Side-chain replacements in a minibinder against Clostridium alanine racemase

The surface covered by this binder consisted mostly of beta strands, bordered by loops and a short helix, and it offered both nonpolar side chains and an open strand edge. It belonged to alanine racemase from Clostridium, and the sequence used may represent a single domain.

Target sequence: MKFTKIGGIPTWIQDAEYPQCPKCGEKMMFVGQVSMEDLEEYGEGIYYGFICNECKIAATGYQQT

The 90-residue minibinder laid a short strand along that edge and rested its first and third helices against the target.

Starting binder sequence: GPPPFPVAVMPIPEEEIKIHKKRIVEKNGPENPGNPGQPIEKLKKKLEEEGEPEVSEEELEKLWKKLVRKLMKKYKKLRKELKKLKKKNQ

A model of the two together, with the target as the first chain:
């Protein structure tokens, strides 16, 4: 819950890194993140969501301790 | 520099990306490092010119959660394949 959000600044567990779009190379826009503890009783880590407007693709990365 | 963390990617429908782009740009505000490389006001003006339908905060959350769930499935599949490749190369 407290780490599940739409927009803003990602809550990086590790080093901060915005992926580059694999088609155009531009930095992808952060759209939100979901904390796995909000979806599963013993869930760990955070999935981060990104989009590239120009190429019409989305990406996700995952970080945990 | 350090290697980028692995990511899974998928195409998304144009209608869905427009909704995320408009509402997320508004929530991020100016100076946010997560925004695209273009000025936020230019992006908002472009979206208004396209005449995109307004969505409530609740609808945005539903769309975003659906997108993340699809991406999570692709990411988990990618990680399994990468683990198999690492074992094969040992």
């Amino acid at each position: 819950m407290k780490f599940t959000k739409i927009g803003g600044i990602p809550t990086w567990i590790q080093d901060a890194e915005y992926p580059q779009c694999p088609k155009c190379g531009e930095k992808m826009m952060f759209v939100g993140q979901v904390s796995m503890e909000d979806l599963e009783e013993y869930g760990e880590g955070i999935y981060y969501g990104f989009i590239c407007n120009e190429c019409k693709i989305a990406a996700t990365g995952y970080q945990q301790t | 520099g350090p290697p980028p963390f692995p990511v899974a990617v998928m195409p998304i429908p144009e209608e869905e990306i427009k909704i995320h782009k408009k509402r997320i740009v508004e929530k991020n505000g100016p100076e946010n490092p997560g925004n695209p490389g273009q000025p936020i006001e230019k992006l908002k003006k472009k979206l208004e010119e396209e005449g995109e339908p307004e969505v409530s905060e609740e609808e945005l959350e539903k769309l975003w959660k659906k997108l993340v769930r699809k991406l999570m499935k692709k990411y988990k599949k990618l990680r399994k394949e990468l683990k198999k490749l690492k074992k094969k190369n040992q």

All structures and binding effects described here were computed, and none was measured. Each candidate was made from the current lead, initially the starting binder, and every replacement was in the binder.

In comparison to the current lead, the binder carrying p.Pro36Leu showed a large loss of predicted affinity. Binder Pro36 had sat in a loop against target Met29, and the variant could not be placed reliably. Proline restricts the backbone, so it may have held a loop shape that leucine could not.

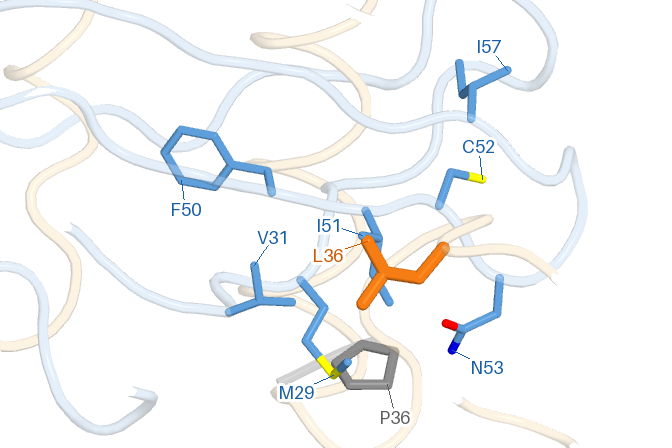
The p.Pro36Leu variant is overlaid on the lead's pose near target Met29 and Val31, with the old side chain gray, the new one orange and target residues blue. Dashes in these pictures mark polar contacts in a single prediction; the discussion ignores those that don't recur across predictions.

With the current lead as the baseline, p.Ile17Leu raised predicted affinity. From the first helix, leucine touched target Ile51, Asn53 and Lys56, just as isoleucine had. Elsewhere, binder Val9 reached target Pro22 and binder Asn35 reached target Phe30, while binder Tyr75 left target Thr60. Leucine branches farther from the backbone and may have suited the helix better. This candidate became the lead.

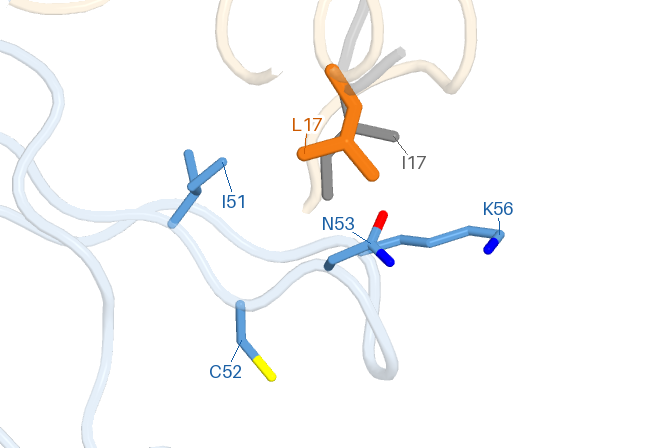
The p.Ile17Leu replacement is shown with target Ile51, Asn53 and Lys56.

For the modelled complex, p.Glu14Val/p.Asn32Phe was a strongly affinity-reducing change. Binder Glu14, in the first helix, had lain against target Lys56, and binder loop residue Asn32 against target Ile9. No dependable binding mode remained. Removing a negative charge near lysine or crowding the loop could have been responsible, but the effects were not separated.

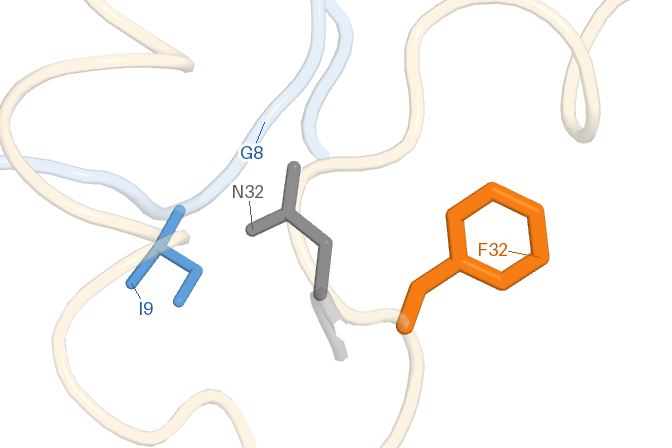
The p.Asn32Phe replacement is overlaid on the lead's pose beside target Gly8 and Ile9.

Here p.Phe5Ile lowered predicted binding. The binder's loop phenylalanine had spanned target Glu17, Pro19, Phe50 and Gly61, whereas isoleucine only grazed Glu17. The smaller side chain apparently gave up the ring's broad contact without offering another interaction in its place.

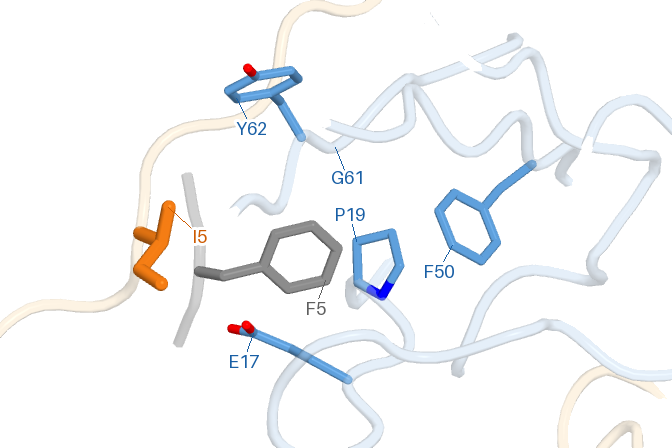
The p.Phe5Ile replacement is shown with target Glu17, Pro19, Phe50 and Gly61.

The p.Val7Asn variant was predicted to engage the target less strongly than the current lead did. Binder Val7, just before the strand, had touched target Pro19 and Thr60. Asparagine hydrogen-bonded to target Thr60 and met Gly61 but left Pro19, and binder Phe5 lost target Glu17, Phe50 and Gly61. The new bond seemingly did not repay the lost packing.

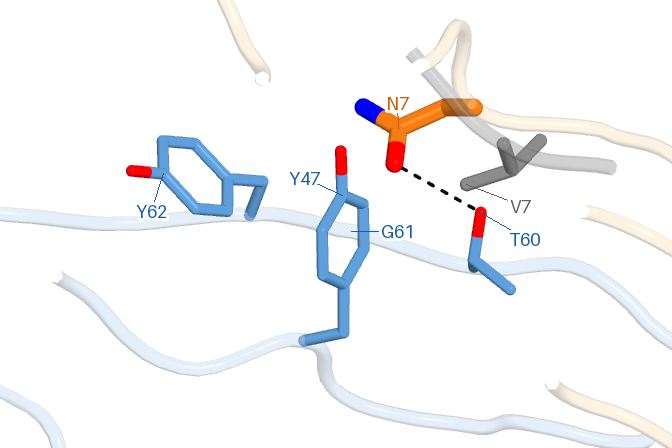
The p.Val7Asn replacement appears near target Thr60 and Gly61, with the old binder overlaid on the new pose.

The next candidate carried p.Lys27Phe/p.Trp64Tyr and was predicted to be a much looser binder than the current lead. Lys27 of the binder's first helix had touched target Gly7, while Trp64 of its third covered target Ile6, Val31 through Val34, and Gly49. The variant's placement was uncertain. Tyrosine may have been too small for that broad patch, although the other replacement could also have contributed.

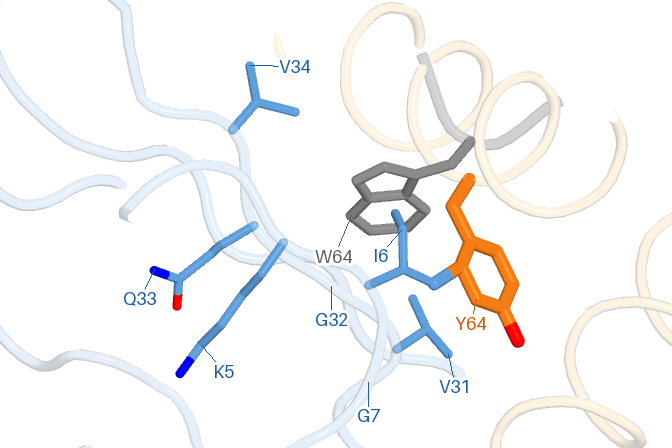
The p.Trp64Tyr replacement is shown with target Ile6 and Val31 through Val34.

Compared with the current lead, the binder carrying p.Lys21Ile showed a steep drop in computed affinity. Binder Lys21 had reached from the first helix to hydrogen-bond with target Asn53, and the variant gave no trustworthy complex. A short, nonpolar side chain was probably a poor partner for that polar loop residue.

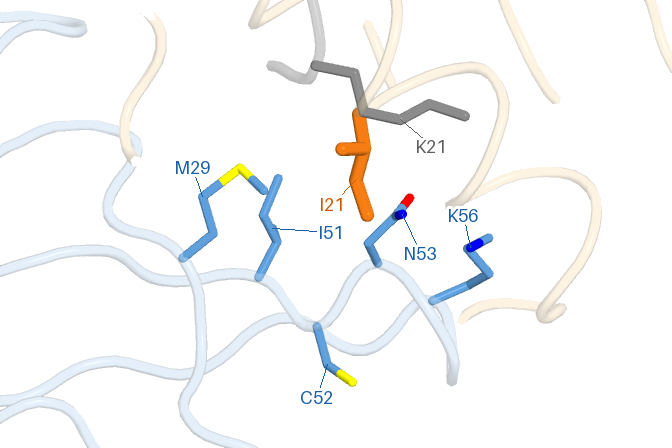
The p.Lys21Ile replacement is shown with target Met29, Ile51 and Asn53.

Against the current lead, p.Met10Pro sharply lowered predicted affinity. Binder Met10 had formed a backbone hydrogen bond with target Ala58, and the variant found no convincing position. Proline lacks an amide hydrogen and fits poorly in strands, so it likely disrupted the pairing.

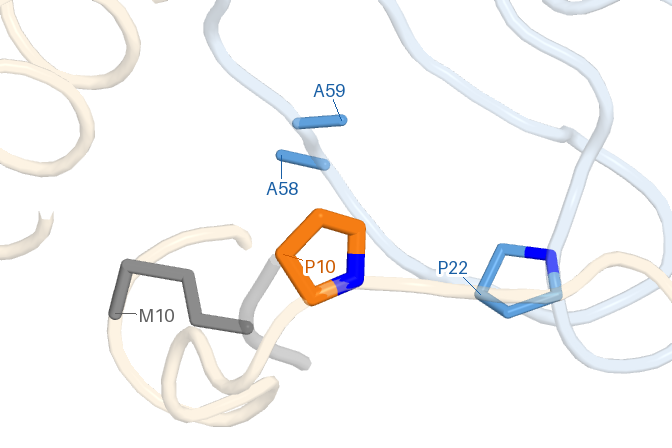
The p.Met10Pro variant is overlaid on the lead's pose near target Pro22, Ala58 and Ala59.

For the binder in complex with the target, p.Val7Lys/p.Met10Leu was predicted to reduce affinity greatly. Binder Val7 had contacted target Pro19 and Thr60, and binder Met10 had paired with target Ala58, but the new contacts could not be assigned. Leucine can preserve backbone bonds, which made the added charge the likelier cause, though neither replacement was tested alone.

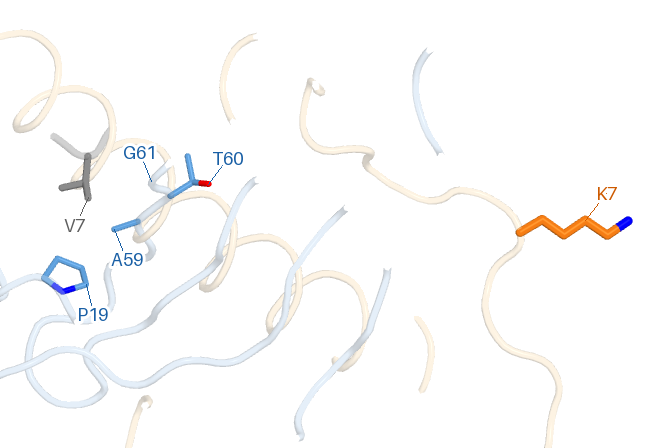
The p.Val7Lys replacement is overlaid on the lead's pose near target Pro19 and Thr60.

Here p.Arg69Trp kept predicted binding about steady. Arginine in the binder's third helix had only brushed target Leu39, and tryptophan made no lasting contact. The position seemed too peripheral for extra bulk to help, and the replacement was not kept.

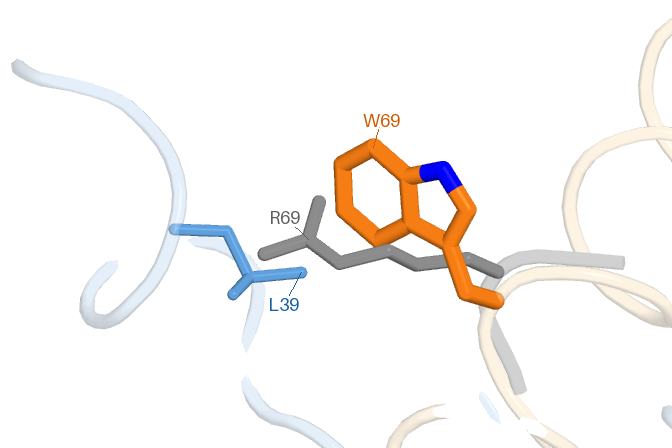
The p.Arg69Trp replacement is shown with target Leu39.

The p.Tyr75Phe variant was modelled as engaging the target less strongly than the current lead. The ring, on the binder's third helix, still met target Tyr47 and Tyr62 and added Thr60. Among other shifts, binder Phe5 lost target Phe50 and binder Leu17 lost target Asn53. The local contacts did not explain why the hydroxyl mattered.

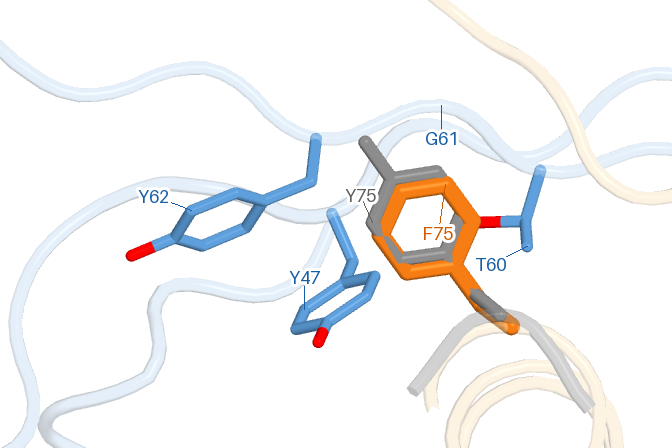
The p.Tyr75Phe replacement is shown with target Tyr47, Thr60 and Tyr62.

When p.Leu71Thr was evaluated, the prediction was a looser binder than the current lead. Leu71, in the binder's third helix, had lain across target Ala58, Ala59 and Thr60. Threonine hydrogen-bonded to Thr60 but no longer reached the alanines, suggesting that nonpolar coverage of this strand was worth more than the bond.

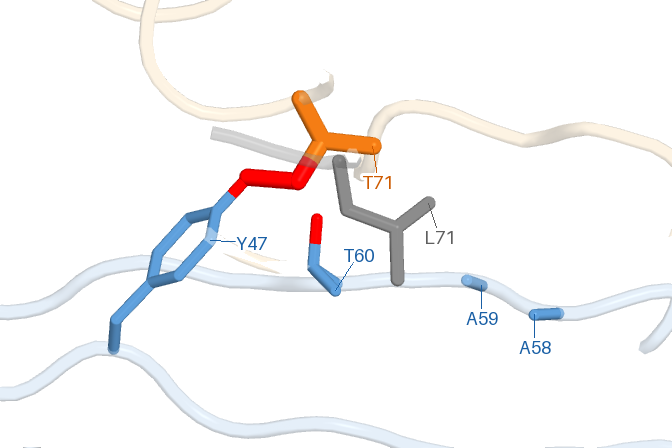
The p.Leu71Thr replacement is shown with target Ala58, Ala59 and Thr60.

In comparison to the current lead, the binder carrying p.Val68Met showed a gain in predicted affinity. Valine in the third helix had touched target Val34, and methionine also reached target Gly49. Its longer, flexible chain plausibly filled the space above glycine. Binder Asn28 and Asn32 gained hydrogen bonds to the target backbone, while binder Lys21 lost its bond to target Asn53. The replacement joined p.Ile17Leu in the lead.

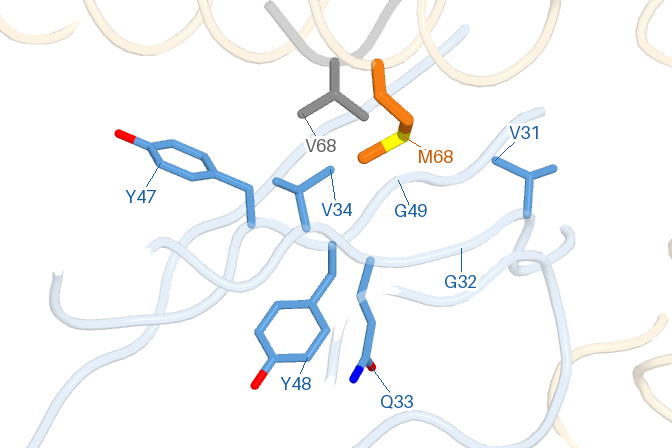
The p.Val68Met replacement is shown with target Val34, Tyr47 and Gly49.

With the current lead as the baseline, p.Ala8Gln greatly lowered computed affinity. This binder strand position kept its backbone hydrogen bond with target Thr60, but binder Phe5 lost target Trp12 and Gly61, and binder Val7 lost target Thr60. The larger side chain may have displaced the adjoining loop, outweighing contacts gained elsewhere.

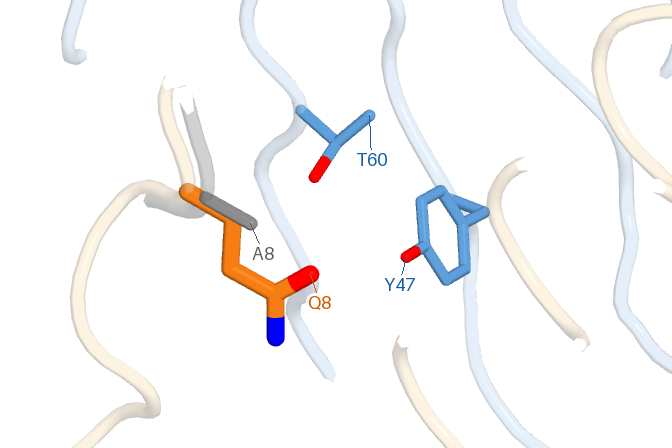
The p.Ala8Gln replacement is shown with target Tyr47 and Thr60.

For the modelled complex, p.Phe5Lys/p.Lys65Leu was a strongly affinity-enhancing change. Binder Phe5 had touched target Trp12, Glu17, Phe50 and Gly61 through Gln63, whereas lysine concentrated on Glu17 and formed a salt bridge. Binder position 65, in the third helix, made no persistent contact before or after. Charge pairing may have supplied what isoleucine at position 5 could not, but an indirect effect of Leu65 remained possible. Both replacements entered the lead.

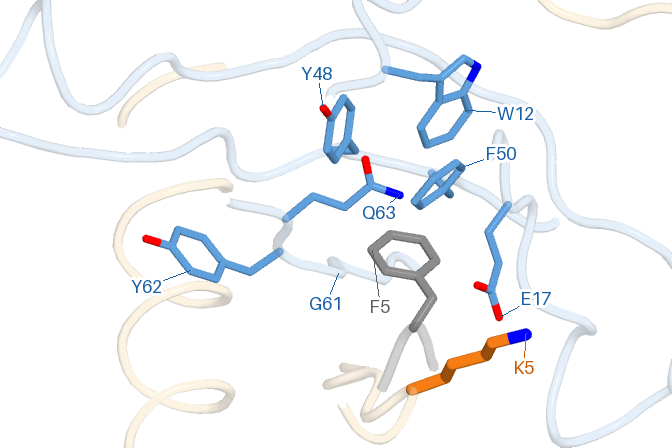
The p.Phe5Lys replacement is shown with target Trp12, Glu17 and Phe50.

Here p.Glu61Ile/p.Leu71His lowered predicted binding severely. In the binder's third helix, Glu61 had skimmed target Ile6 and Leu71 had covered target Ala58 through Thr60. The variant had no reliable arrangement on the target. A polar ring may have fitted poorly over the alanines, though the pairing left the cause unresolved.

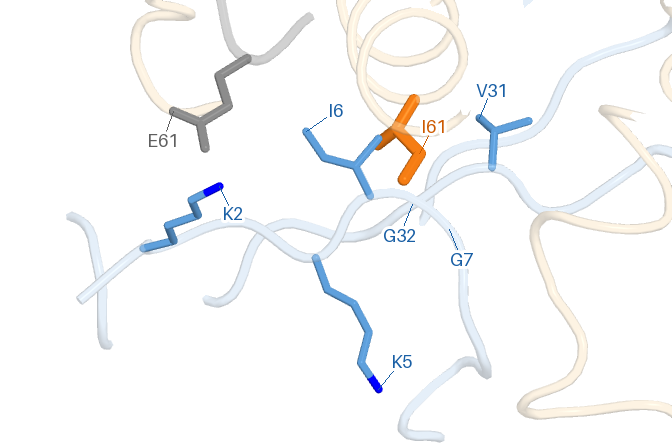
The p.Glu61Ile replacement is overlaid on the lead's pose near target Lys2, Lys5 and Ile6.

The p.Leu71Asn variant was predicted to engage the target far less strongly than the current lead did. Like threonine, asparagine hydrogen-bonded to target Thr60 while giving up leucine's contacts with target Ala58 and Ala59. This again pointed to a need for nonpolar bulk.

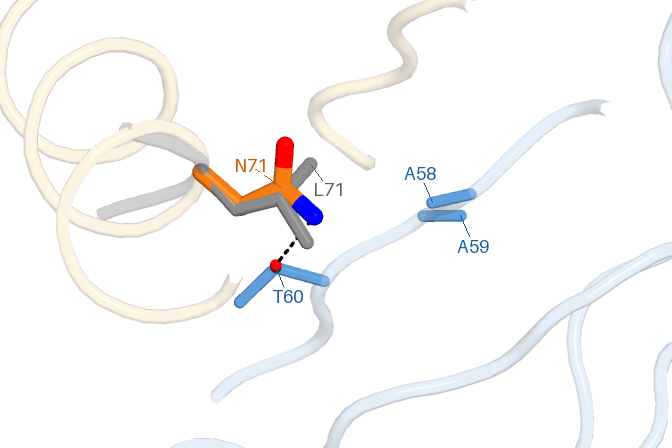
The p.Leu71Asn replacement is shown with target Ala58, Ala59 and Thr60.

The best design overall carried p.Phe5Lys/p.Ile17Leu/p.Lys65Leu/p.Val68Met. It was predicted to bind far better than the starting binder, and its interface was modelled with confidence.

Final binder sequence: GPPPKPVAVMPIPEEELKIHKKRIVEKNGPENPGNPGQPIEKLKKKLEEEGEPEVSEEELEKLWLKLMRKLMKKYKKLRKELKKLKKKNQ

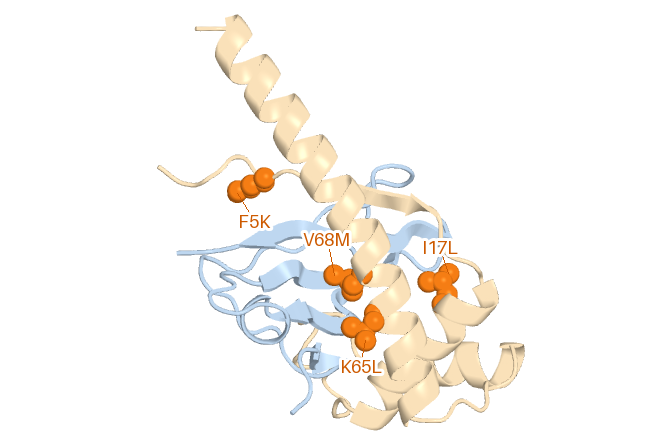
The final complex is shown with the target pale blue, the binder pale orange and the side chains that differ from the start as orange spheres.

The predictions favored a binder whose backbone at Ala8, Met10 and Ile12 paired with target Thr60, Ala58 and Lys56, with valine at binder position 7 and a small side chain at 8. On the binder's third helix, they favored large aromatic or nonpolar residues over the target's strands: Trp64, Met68, Leu71 and Tyr75. Elsewhere in the binder they preferred Leu17 against target Ile51, Lys21 near target Asn53, and proline at 36. Binder Lys5 opposite target Glu17 was also favored, though tested only with Leu65. The changes to avoid, by these predictions, were proline or added bulk in the pairing strand, isoleucine at binder position 5 or 21, and polar side chains at 7 or 71 that traded packing for a hydrogen bond.